The surface this binder covers is mostly one greasy helix face, with leucines and valines at its center, charged residues around its edge, and a short loop alongside. It belongs to nucleoside 2-deoxyribosyltransferase from Aeromonas, an enzyme that moves deoxyribose between nucleobases. Every structure and every binding effect described here was computed, not observed in an experiment.

Target sequence: MKKVFIVVPFNQLVDTQLPRYLVRELLLKREGSLVLNPAVLPLGLEESEYAKICMALLSIAQEVHFLPGWESDRVSRALHAMAQTGEQVIHLDGLVSVSASHVERGCYEQES
Starting binder sequence: EEEEEEEIREIIKLAIKLLKEYLKKEKGKGYYARRLAAYLIRYIERKRDRGIDLSPLAKDVEEVKRLVMED

Co-folded model of the target and the binder:
Amino acid sequence: MKKVFIVVPFNQLVDTQLPRYLVRELLLKREGSLVLNPAVLPLGLEESEYAKICMALLSIAQEVHFLPGWESDRVSRALHAMAQTGEQVIHLDGLVSVSASHVERGCYEQES
Amino acid sequence: EEEEEEEIREIIKLAIKLLKEYLKKEKGKGYYARRLAAYLIRYIERKRDRGIDLSPLAKDVEEVKRLVMED
Repeated sequence: MKKVFIVVPFNQLVDTQLPRYLVRELLLKREGSLVLNPAVLPLGLEESEYAKICMALLSIAQEVHFLPGWESDRVSRALHAMAQTGEQVIHLDGLVSVSASHVERGCYEQES
Repeated sequence: EEEEEEEIREIIKLAIKLLKEYLKKEKGKGYYARRLAAYLIRYIERKRDRGIDLSPLAKDVEEVKRLVMED
């Protein structure tokens, strides 16, 4: 079972983007993935606490998905940098990442 | 903006559709399934309270509530 971590910007946990993360999760679940979605965490976490949880989620995932808006969030930017040096396949909203471990797996992904 | 509100309605509509499909296939709803439903419902209620017209989704919201009560 493929483990997929969905990166959710800290400042967007209660914003207009929340259903996009739920949709992403539900589509991945339909395909049989185990989804790690921090959008369902309780509100009120401090940024450092959220980051600690997200780093743990990233460490166990085989694939990590970023949706538009991740660049404005420092936790999300840090997770992206960590994923670039890791073995996770990086998905950037329909674009294939060029990380060294990603090349073989990402080459088959089509924009659609 | 009006365009942003329409995007919100469309993504919520899709999320509800997918959530209902998920809930219909799950027997003995667990903690996580109930939590997903609660979060989406609270999100919808918050946006409706802020003036976004989500009245067309009211029946779908009731169905989600019903599905999470099934064991």

The target's covered helix runs from about Asp15 to Arg30, and the neighboring patch lies around Val40. The 71-residue binder met them with two helices. In its first, Ile11, Leu14, Leu18, Leu19 and Tyr22 lay along the target's Pro19, Val23, Leu26 and Lys29. In its second, Tyr32, Arg35, Leu36, Tyr39, Leu40, Tyr43 and Lys47 reached target residues from Thr16 to Val40. Each trial below changed the best design so far, which at first was this starting binder.

Trial 1: positions 18, 22 and 36

The replacements were p.Leu18Pro/p.Tyr22Trp/p.Leu36Phe. In the binder's first helix, Leu18 had nestled against target Val23, Leu26 and Leu27, and Tyr22 against Leu26 and Lys29. In the second, Leu36 had covered Leu22 and Glu25. Together the mutations were predicted to severely compromise affinity for the target, so the starting design stayed in place. The model gave no reliable placement to read contacts from. Proline fits poorly inside a helix, which may have contributed.

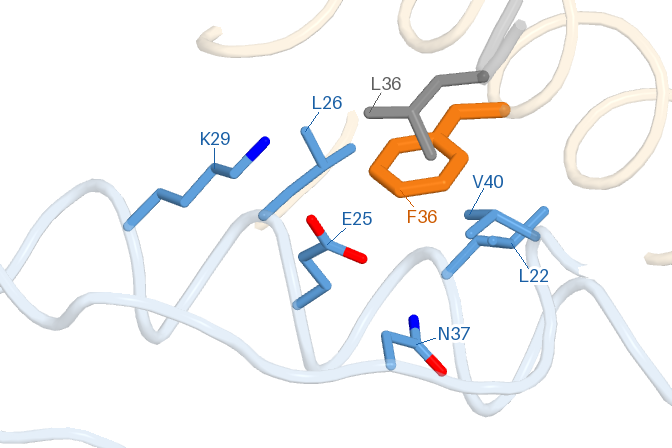
Binder p.Leu36Phe, with the old side chain in gray, the new one in orange and target residues, including Leu22, Glu25 and Val40, in blue. Only one of the repeated predictions is pictured each time, with dashes for its possible hydrogen bonds; the text goes by what most predictions agree on, which may be fewer bonds.

Trial 2: positions 12, 19 and 40

Here the replacements were p.Ile12Val/p.Leu19Val/p.Leu40Tyr. Ile12 had only brushed target Pro19, while Leu19 had rested on Leu26 and, from the second helix, Leu40 on Leu22. Scored against the best design so far, the variant's predicted binding was judged far worse, and it was set aside. Its position on the target was too uncertain to interpret. Valine is smaller than leucine or isoleucine, so the first helix may have filled the greasy surface less well.

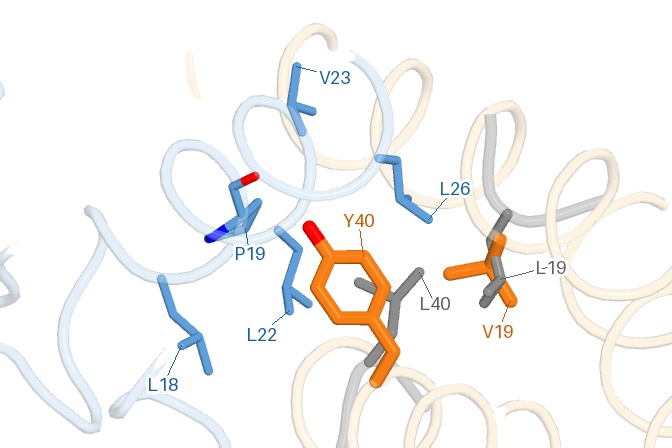
Binder p.Leu40Tyr and p.Leu19Val, laid onto the earlier design's pose, near target Leu22, Val23 and Leu26.

Trial 3: positions 19, 32 and 36

This trial combined p.Leu19Gln/p.Tyr32Met/p.Leu36Ile. Leu19 had sat against target Leu26. Tyr32 had hydrogen-bonded to Glu25 and also touched Val40, and Leu36 had covered Leu22 and Glu25. The variant was a drop, predicted to bind the target far worse. No trustworthy contacts emerged. A plausible factor was Gln19, a polar side chain placed where a greasy one had met a leucine.

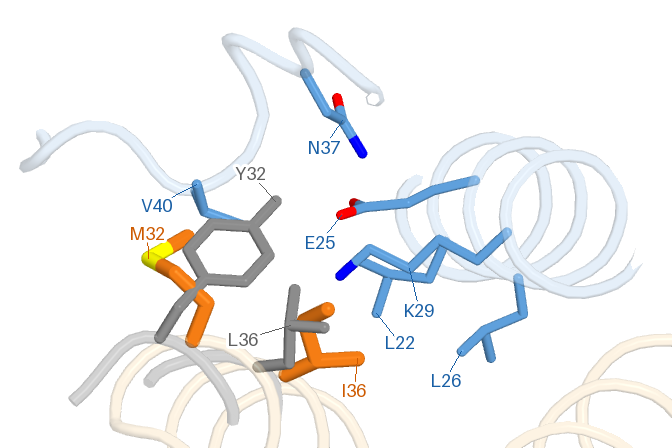
Binder p.Leu36Ile and p.Tyr32Met, near target Leu22, Glu25 and Val40.

Trial 4: positions 15, 19 and 46

The replacements were p.Ala15Leu/p.Leu19Ile/p.Arg46Lys. Ala15 had lightly touched target Pro19, Val23 and Leu26, Leu19 had rested on Leu26, and Arg46, in the second helix, had grazed Val14. The mutations were predicted to compromise affinity for the target, and the starting design was kept. Leu15 now pressed on Pro19, Leu22 and Val23, and Lys46 formed a salt bridge with Asp15. But Ile19 only skimmed Leu26, Tyr32 lost Val40 and Leu40 lost Leu22. Those losses may have outweighed the gains.

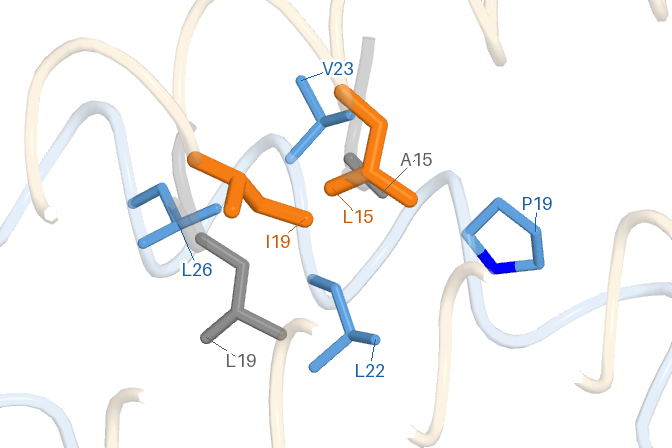
Binder p.Ala15Leu and p.Leu19Ile, near target Pro19, Leu22, Val23 and Leu26.

Trial 5: positions 18, 36 and 46

The set was p.Leu18Arg/p.Leu36Phe/p.Arg46Gln. Leu18 had been surrounded by target Val23, Leu26 and Leu27, Leu36 had covered Leu22 and Glu25, and Arg46 had grazed Val14. Against the best design so far, predicted binding was judged far worse, so nothing carried forward. The model could not settle the complex. Arg18 brought a positive charge into a greasy setting, a likely handicap.

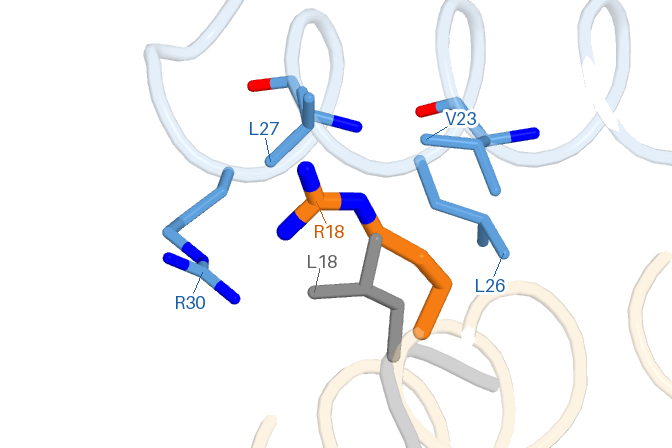
Binder p.Leu18Arg, laid onto the earlier design's pose, near target Val23, Leu26, Leu27 and Arg30.

Trial 6: positions 7, 32 and 39

The replacements were p.Glu7Leu/p.Tyr32Phe/p.Tyr39Phe. Glu7 had come near target Arg20 at the edge of the interface. Tyr32 had hydrogen-bonded to Glu25, and Tyr39 to the backbone of Val40, with both also touching Val40's side of the surface. This variant was a drop as well, with far worse binding predicted. No dependable pose remained. Leu7 removed a negative charge near Arg20, which may have hurt, but the tyrosine changes cannot be separated from it.

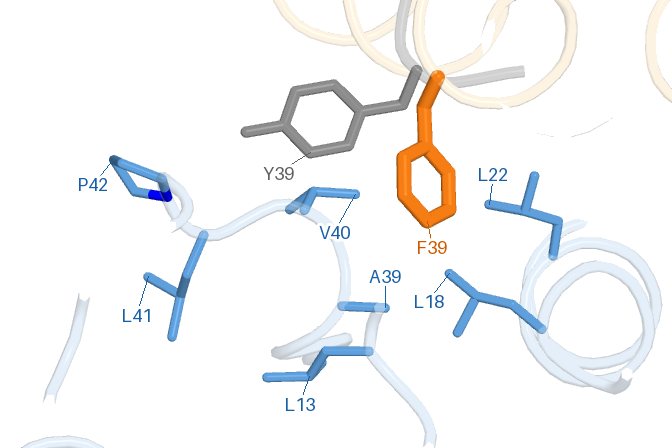
Binder p.Tyr39Phe, near target Leu18, Ala39, Val40 and Leu41.

Trial 7: positions 7, 11 and 36

This trial joined p.Glu7Gln/p.Ile11Tyr/p.Leu36His. Glu7 had come near target Arg20, Ile11 had lain on Pro19, Arg20 and Val23, and Leu36 had covered Leu22 and Glu25. The mutations were predicted to compromise affinity for the target, leaving the starting design in front. His36 hydrogen-bonded to Glu25 and touched Leu22 and Val40. Tyr11 kept Arg20 and Val23 but lost Pro19, and Gln7 made no lasting contact. The lost charge at position 7 may have mattered.

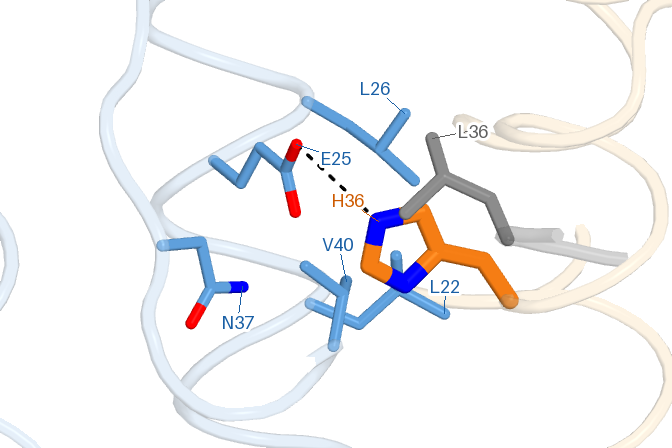
Binder p.Leu36His, near target Leu22, Glu25 and Val40.

Trial 8: positions 14, 15 and 39

The replacements were p.Leu14Met/p.Ala15Gln/p.Tyr39Phe. Leu14 had pressed on target Val23, and its neighbor Ala15 had lightly touched Pro19, Val23 and Leu26. Tyr39 had bonded to the backbone of Val40. Scored against the best design so far, the variant was predicted to bind far worse and was not kept. It yielded no readable interface. Gln15 was larger and more polar than alanine, perhaps a poor match for that greasy spot.

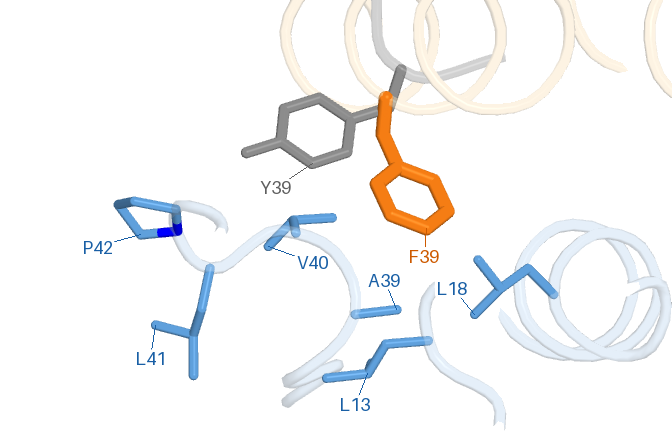
Binder p.Tyr39Phe, near target Leu18, Ala39, Val40 and Leu41.

Trial 9: positions 7, 14 and 35

Here p.Glu7Asp/p.Leu14Met/p.Arg35Gln were tried. Glu7 had come near target Arg20, Leu14 had pressed on Val23, and Arg35, in the second helix, had hydrogen-bonded to the backbone of Val40. The prediction was no gain, no loss, so the starting design remained the reference. Met14 still covered Val23, Gln35 kept the bond to Val40's backbone, and Leu40 gained Pro19, though Asp7 held nothing steadily. The replacements probably preserved enough of the original chemistry.

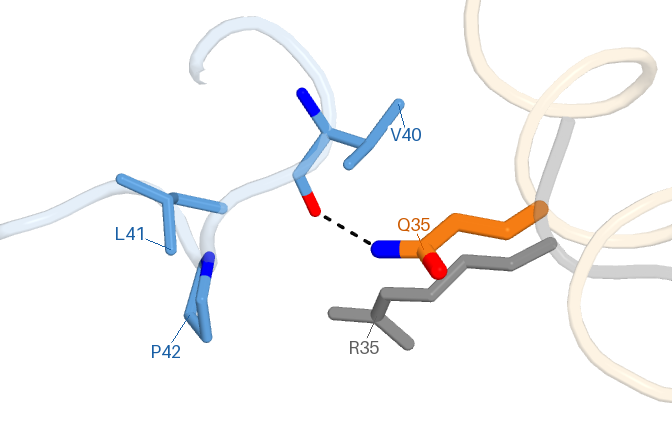
Binder p.Arg35Gln, near target Val40, Leu41 and Pro42.

Trial 10: positions 7, 22 and 40

The set was p.Glu7Val/p.Tyr22Leu/p.Leu40Val. Glu7 had come near target Arg20, Tyr22 had lain over Leu26 and Lys29, and Leu40 had covered Leu22. Affinity for the target was predicted to be badly compromised, and the variant was discarded. The modelled complex offered no firm contacts. Leu22 lacked tyrosine's aromatic ring, one possible reason among the three changes.

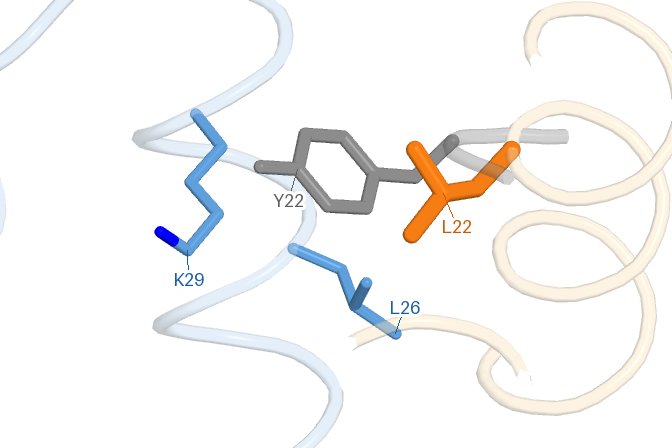
Binder p.Tyr22Leu, near target Leu26 and Lys29.

Trial 11: positions 11, 40 and 47

The replacements were p.Ile11Tyr/p.Leu40Lys/p.Lys47His. Ile11 had lain on target Pro19, Arg20 and Val23, Leu40 on Leu22, and Lys47, late in the second helix, on Thr16. Against the best design so far, predicted binding was judged worse, and the starting design held its place. The new side chains could not be located with confidence. Lys40 would have set a charge against greasy Leu22, a probable cost.

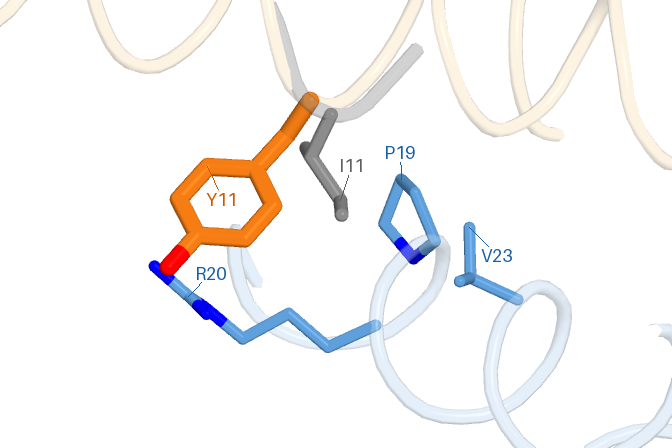
Binder p.Ile11Tyr, laid onto the earlier design's pose, near target Pro19, Arg20 and Val23.

Trial 12: positions 35, 39 and 43

All three replacements, p.Arg35Glu/p.Tyr39Leu/p.Tyr43Phe, lay in the second helix. Arg35 and Tyr39 had hydrogen-bonded to the backbone of target Val40, and Tyr43 to that of Thr16 while covering Leu18 and Pro19. Predicted binding showed no gain, no loss, so the starting design stayed. Glu35 lost its contact, Leu39 settled on Leu18 and Ala39, and Phe43 covered Asp15, Thr16, Leu18 and Pro19. Greasy contact may have compensated for the lost hydrogen bonds.

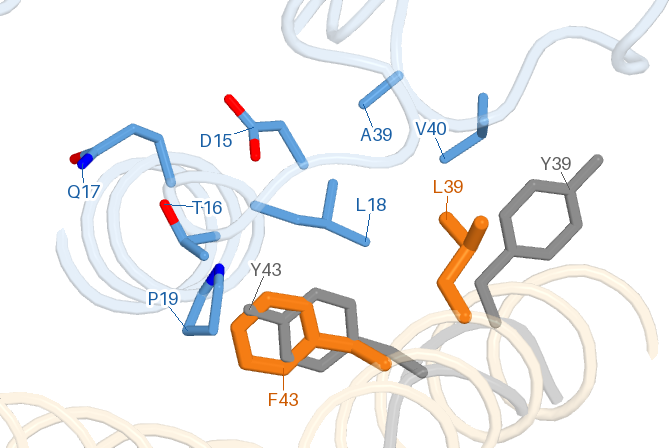
Binder p.Tyr43Phe and p.Tyr39Leu, near target Thr16, Leu18, Pro19, Ala39 and Val40.

Trial 13: positions 1, 33 and 36

This trial used p.Glu1Ser/p.Ala33Gly/p.Leu36Arg. Glu1, at the binder's loose start, and Ala33 had no lasting target contact, while Leu36 had covered target Leu22 and Glu25. Together the mutations were predicted to boost affinity for the target, and the variant became the best design so far. Arg36 still covered Leu22 and formed a salt bridge with Glu25. Leu40 gained Pro19, and Tyr32 lost Val40. The opposite charges at Arg36 and Glu25 probably helped.

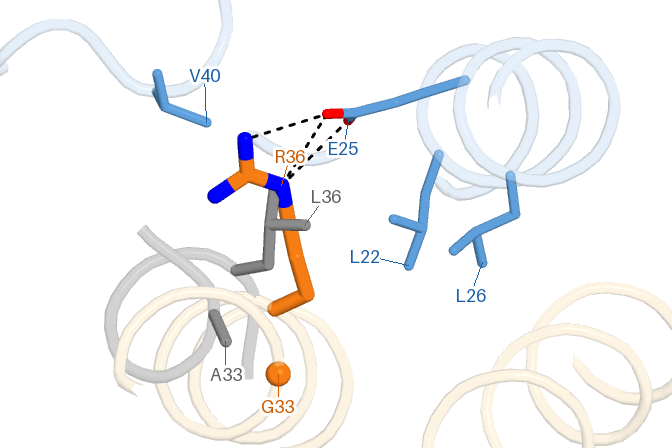
Binder p.Leu36Arg and p.Ala33Gly, near target Leu22, Glu25, Leu26 and Val40.

Trial 14: positions 8, 39 and 43

On that new background came p.Ile8Met/p.Tyr39Leu/p.Tyr43Phe. Ile8 had no steady contact. Tyr39 had touched target Gln17 and Val40 and bonded to Val40's backbone, and Tyr43 had rested on Leu18 and Pro19. Scored against the best design so far, predicted binding was judged better, and all three were carried forward. Leu39 kept Val40, Phe43 added Thr16, and Ile12 and Ala15 both closed on Pro19. The added greasy contact may explain the gain, though Met8 touched nothing steadily.

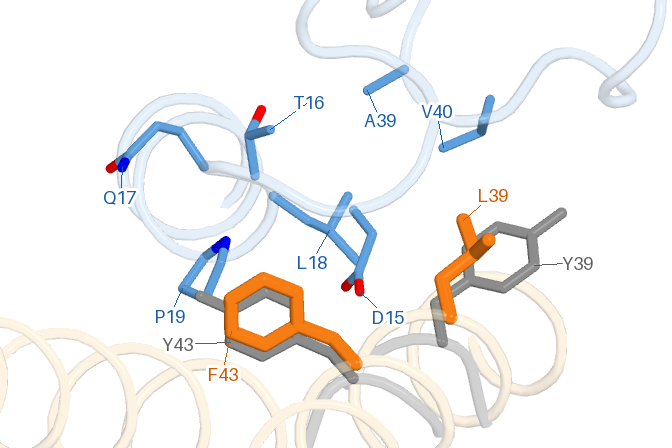
Binder p.Tyr43Phe and p.Tyr39Leu, near target Thr16, Leu18, Pro19 and Val40.

Trial 15: positions 19, 32 and 43

The replacements were p.Leu19Ala/p.Tyr32Arg/p.Phe43Met. Leu19 had rested on target Leu26, Tyr32 had bonded to Glu25 and touched Lys29, and Phe43 had covered Thr16, Leu18 and Pro19. The variant was a drop, with far worse binding predicted, so the trial 14 design remained. No settled pose was found. Ala19 was much smaller than leucine and probably covered Leu26 poorly.

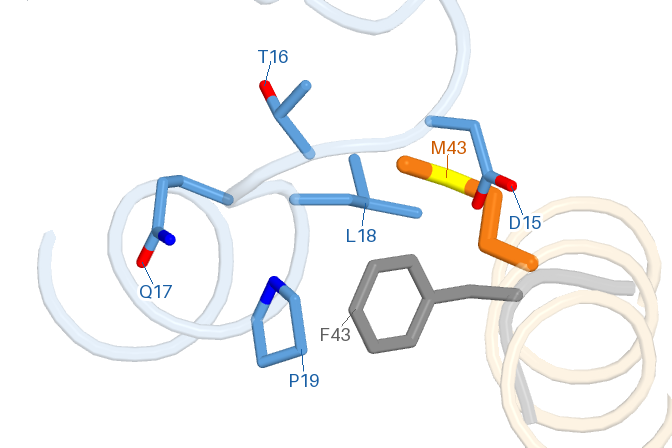
Binder p.Phe43Met, laid onto the earlier design's pose, near target Asp15, Thr16, Leu18 and Pro19.

Trial 16: positions 12, 22 and 40

This set was p.Ile12Arg/p.Tyr22Met/p.Leu40Val. Ile12 had pressed on target Pro19, Tyr22 had lain over Leu26 and Lys29, and Leu40 had covered Leu22. The mutations were predicted to compromise affinity for the target by a large margin, and the trial 14 design was retained. Again the contacts could not be resolved. Val40, smaller than leucine, may have left Leu22 less covered.

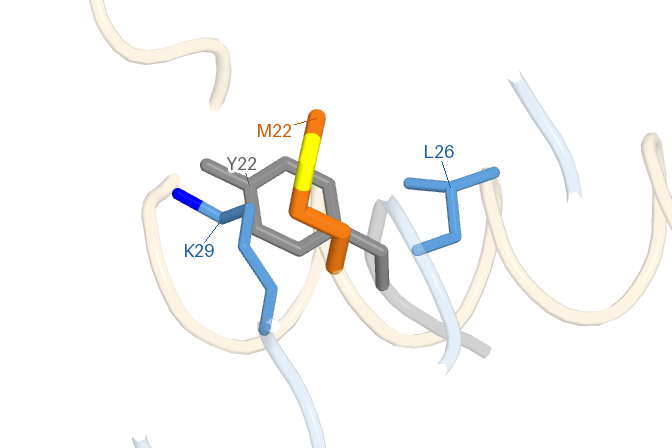
Binder p.Tyr22Met, near target Leu26 and Lys29.

Trial 17: positions 11, 32 and 71

The replacements were p.Ile11Glu/p.Tyr32Ala/p.Asp71Asn. Ile11 had lain on target Pro19, Arg20 and Val23. Tyr32 had bonded to Glu25 and touched Lys29, and Asp71, at the binder's loose end, had met nothing steadily. Against the best design so far, predicted binding was judged better, and the variant took its place. Glu11 kept Pro19 and formed a salt bridge with Arg20, a likely benefit. Ala32 touched nothing lasting, Tyr22 gained a hydrogen bond to Lys29, and Arg36 now sat near that like-charged lysine.

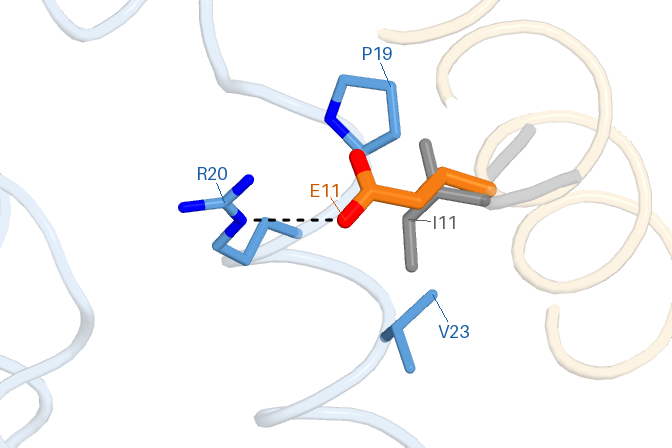
Binder p.Ile11Glu, near target Pro19, Arg20 and Val23.

The design from trial 17 was the overall best, predicted to bind far better than the starting binder.

Final binder sequence: SEEEEEEMREEIKLAIKLLKEYLKKEKGKGYAGRRRAALLIRFIERKRDRGIDLSPLAKDVEEVKRLVMEN

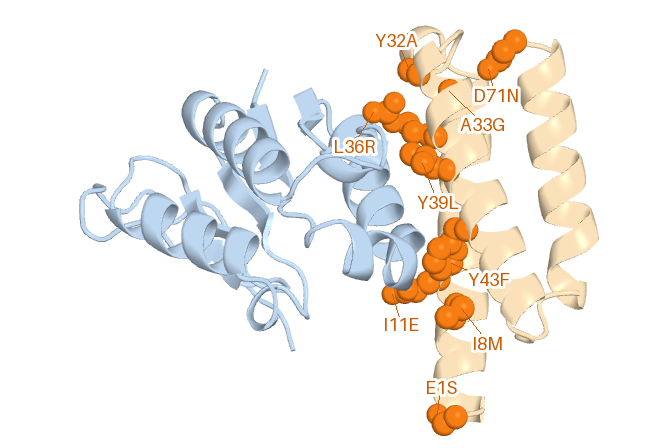
The whole final complex, with the target in pale blue, the binder in pale orange and the side chains that differ from the start shown as orange spheres.

What this target wants from a binder

The predictions favored a greasy first helix against target Val23, Leu26 and Leu27. Leu18 and Leu19 carried that contact, and every replacement tried at either one came with a worse result, though always in company. Leu14 allowed methionine in one even trial, but not in another combination. Ala15 seemed best kept small, since leucine and glutamine both accompanied losses. Tyr22, beside Leu26 and Lys29, was never replaced successfully.

In the second helix, Leu40 suited target Leu22 better than any combination carrying tyrosine, valine or lysine there. Leu39 and Phe43 appeared together in one even trial and one improved one, which favors greasy side chains near Val40 and Pro19, but neither was tested alone. Position 35 looked forgiving, as glutamine and glutamate both came in even trials.

Around the edge, the predictions favored opposite charges: Glu11 for target Arg20, Arg36 for Glu25 and Arg46 for Asp15. The first two arrived alongside other changes, so their individual shares remain unknown. The combinations to avoid were those that put proline or a charge at position 18, trimmed the central leucines, or removed the negative charge at position 7.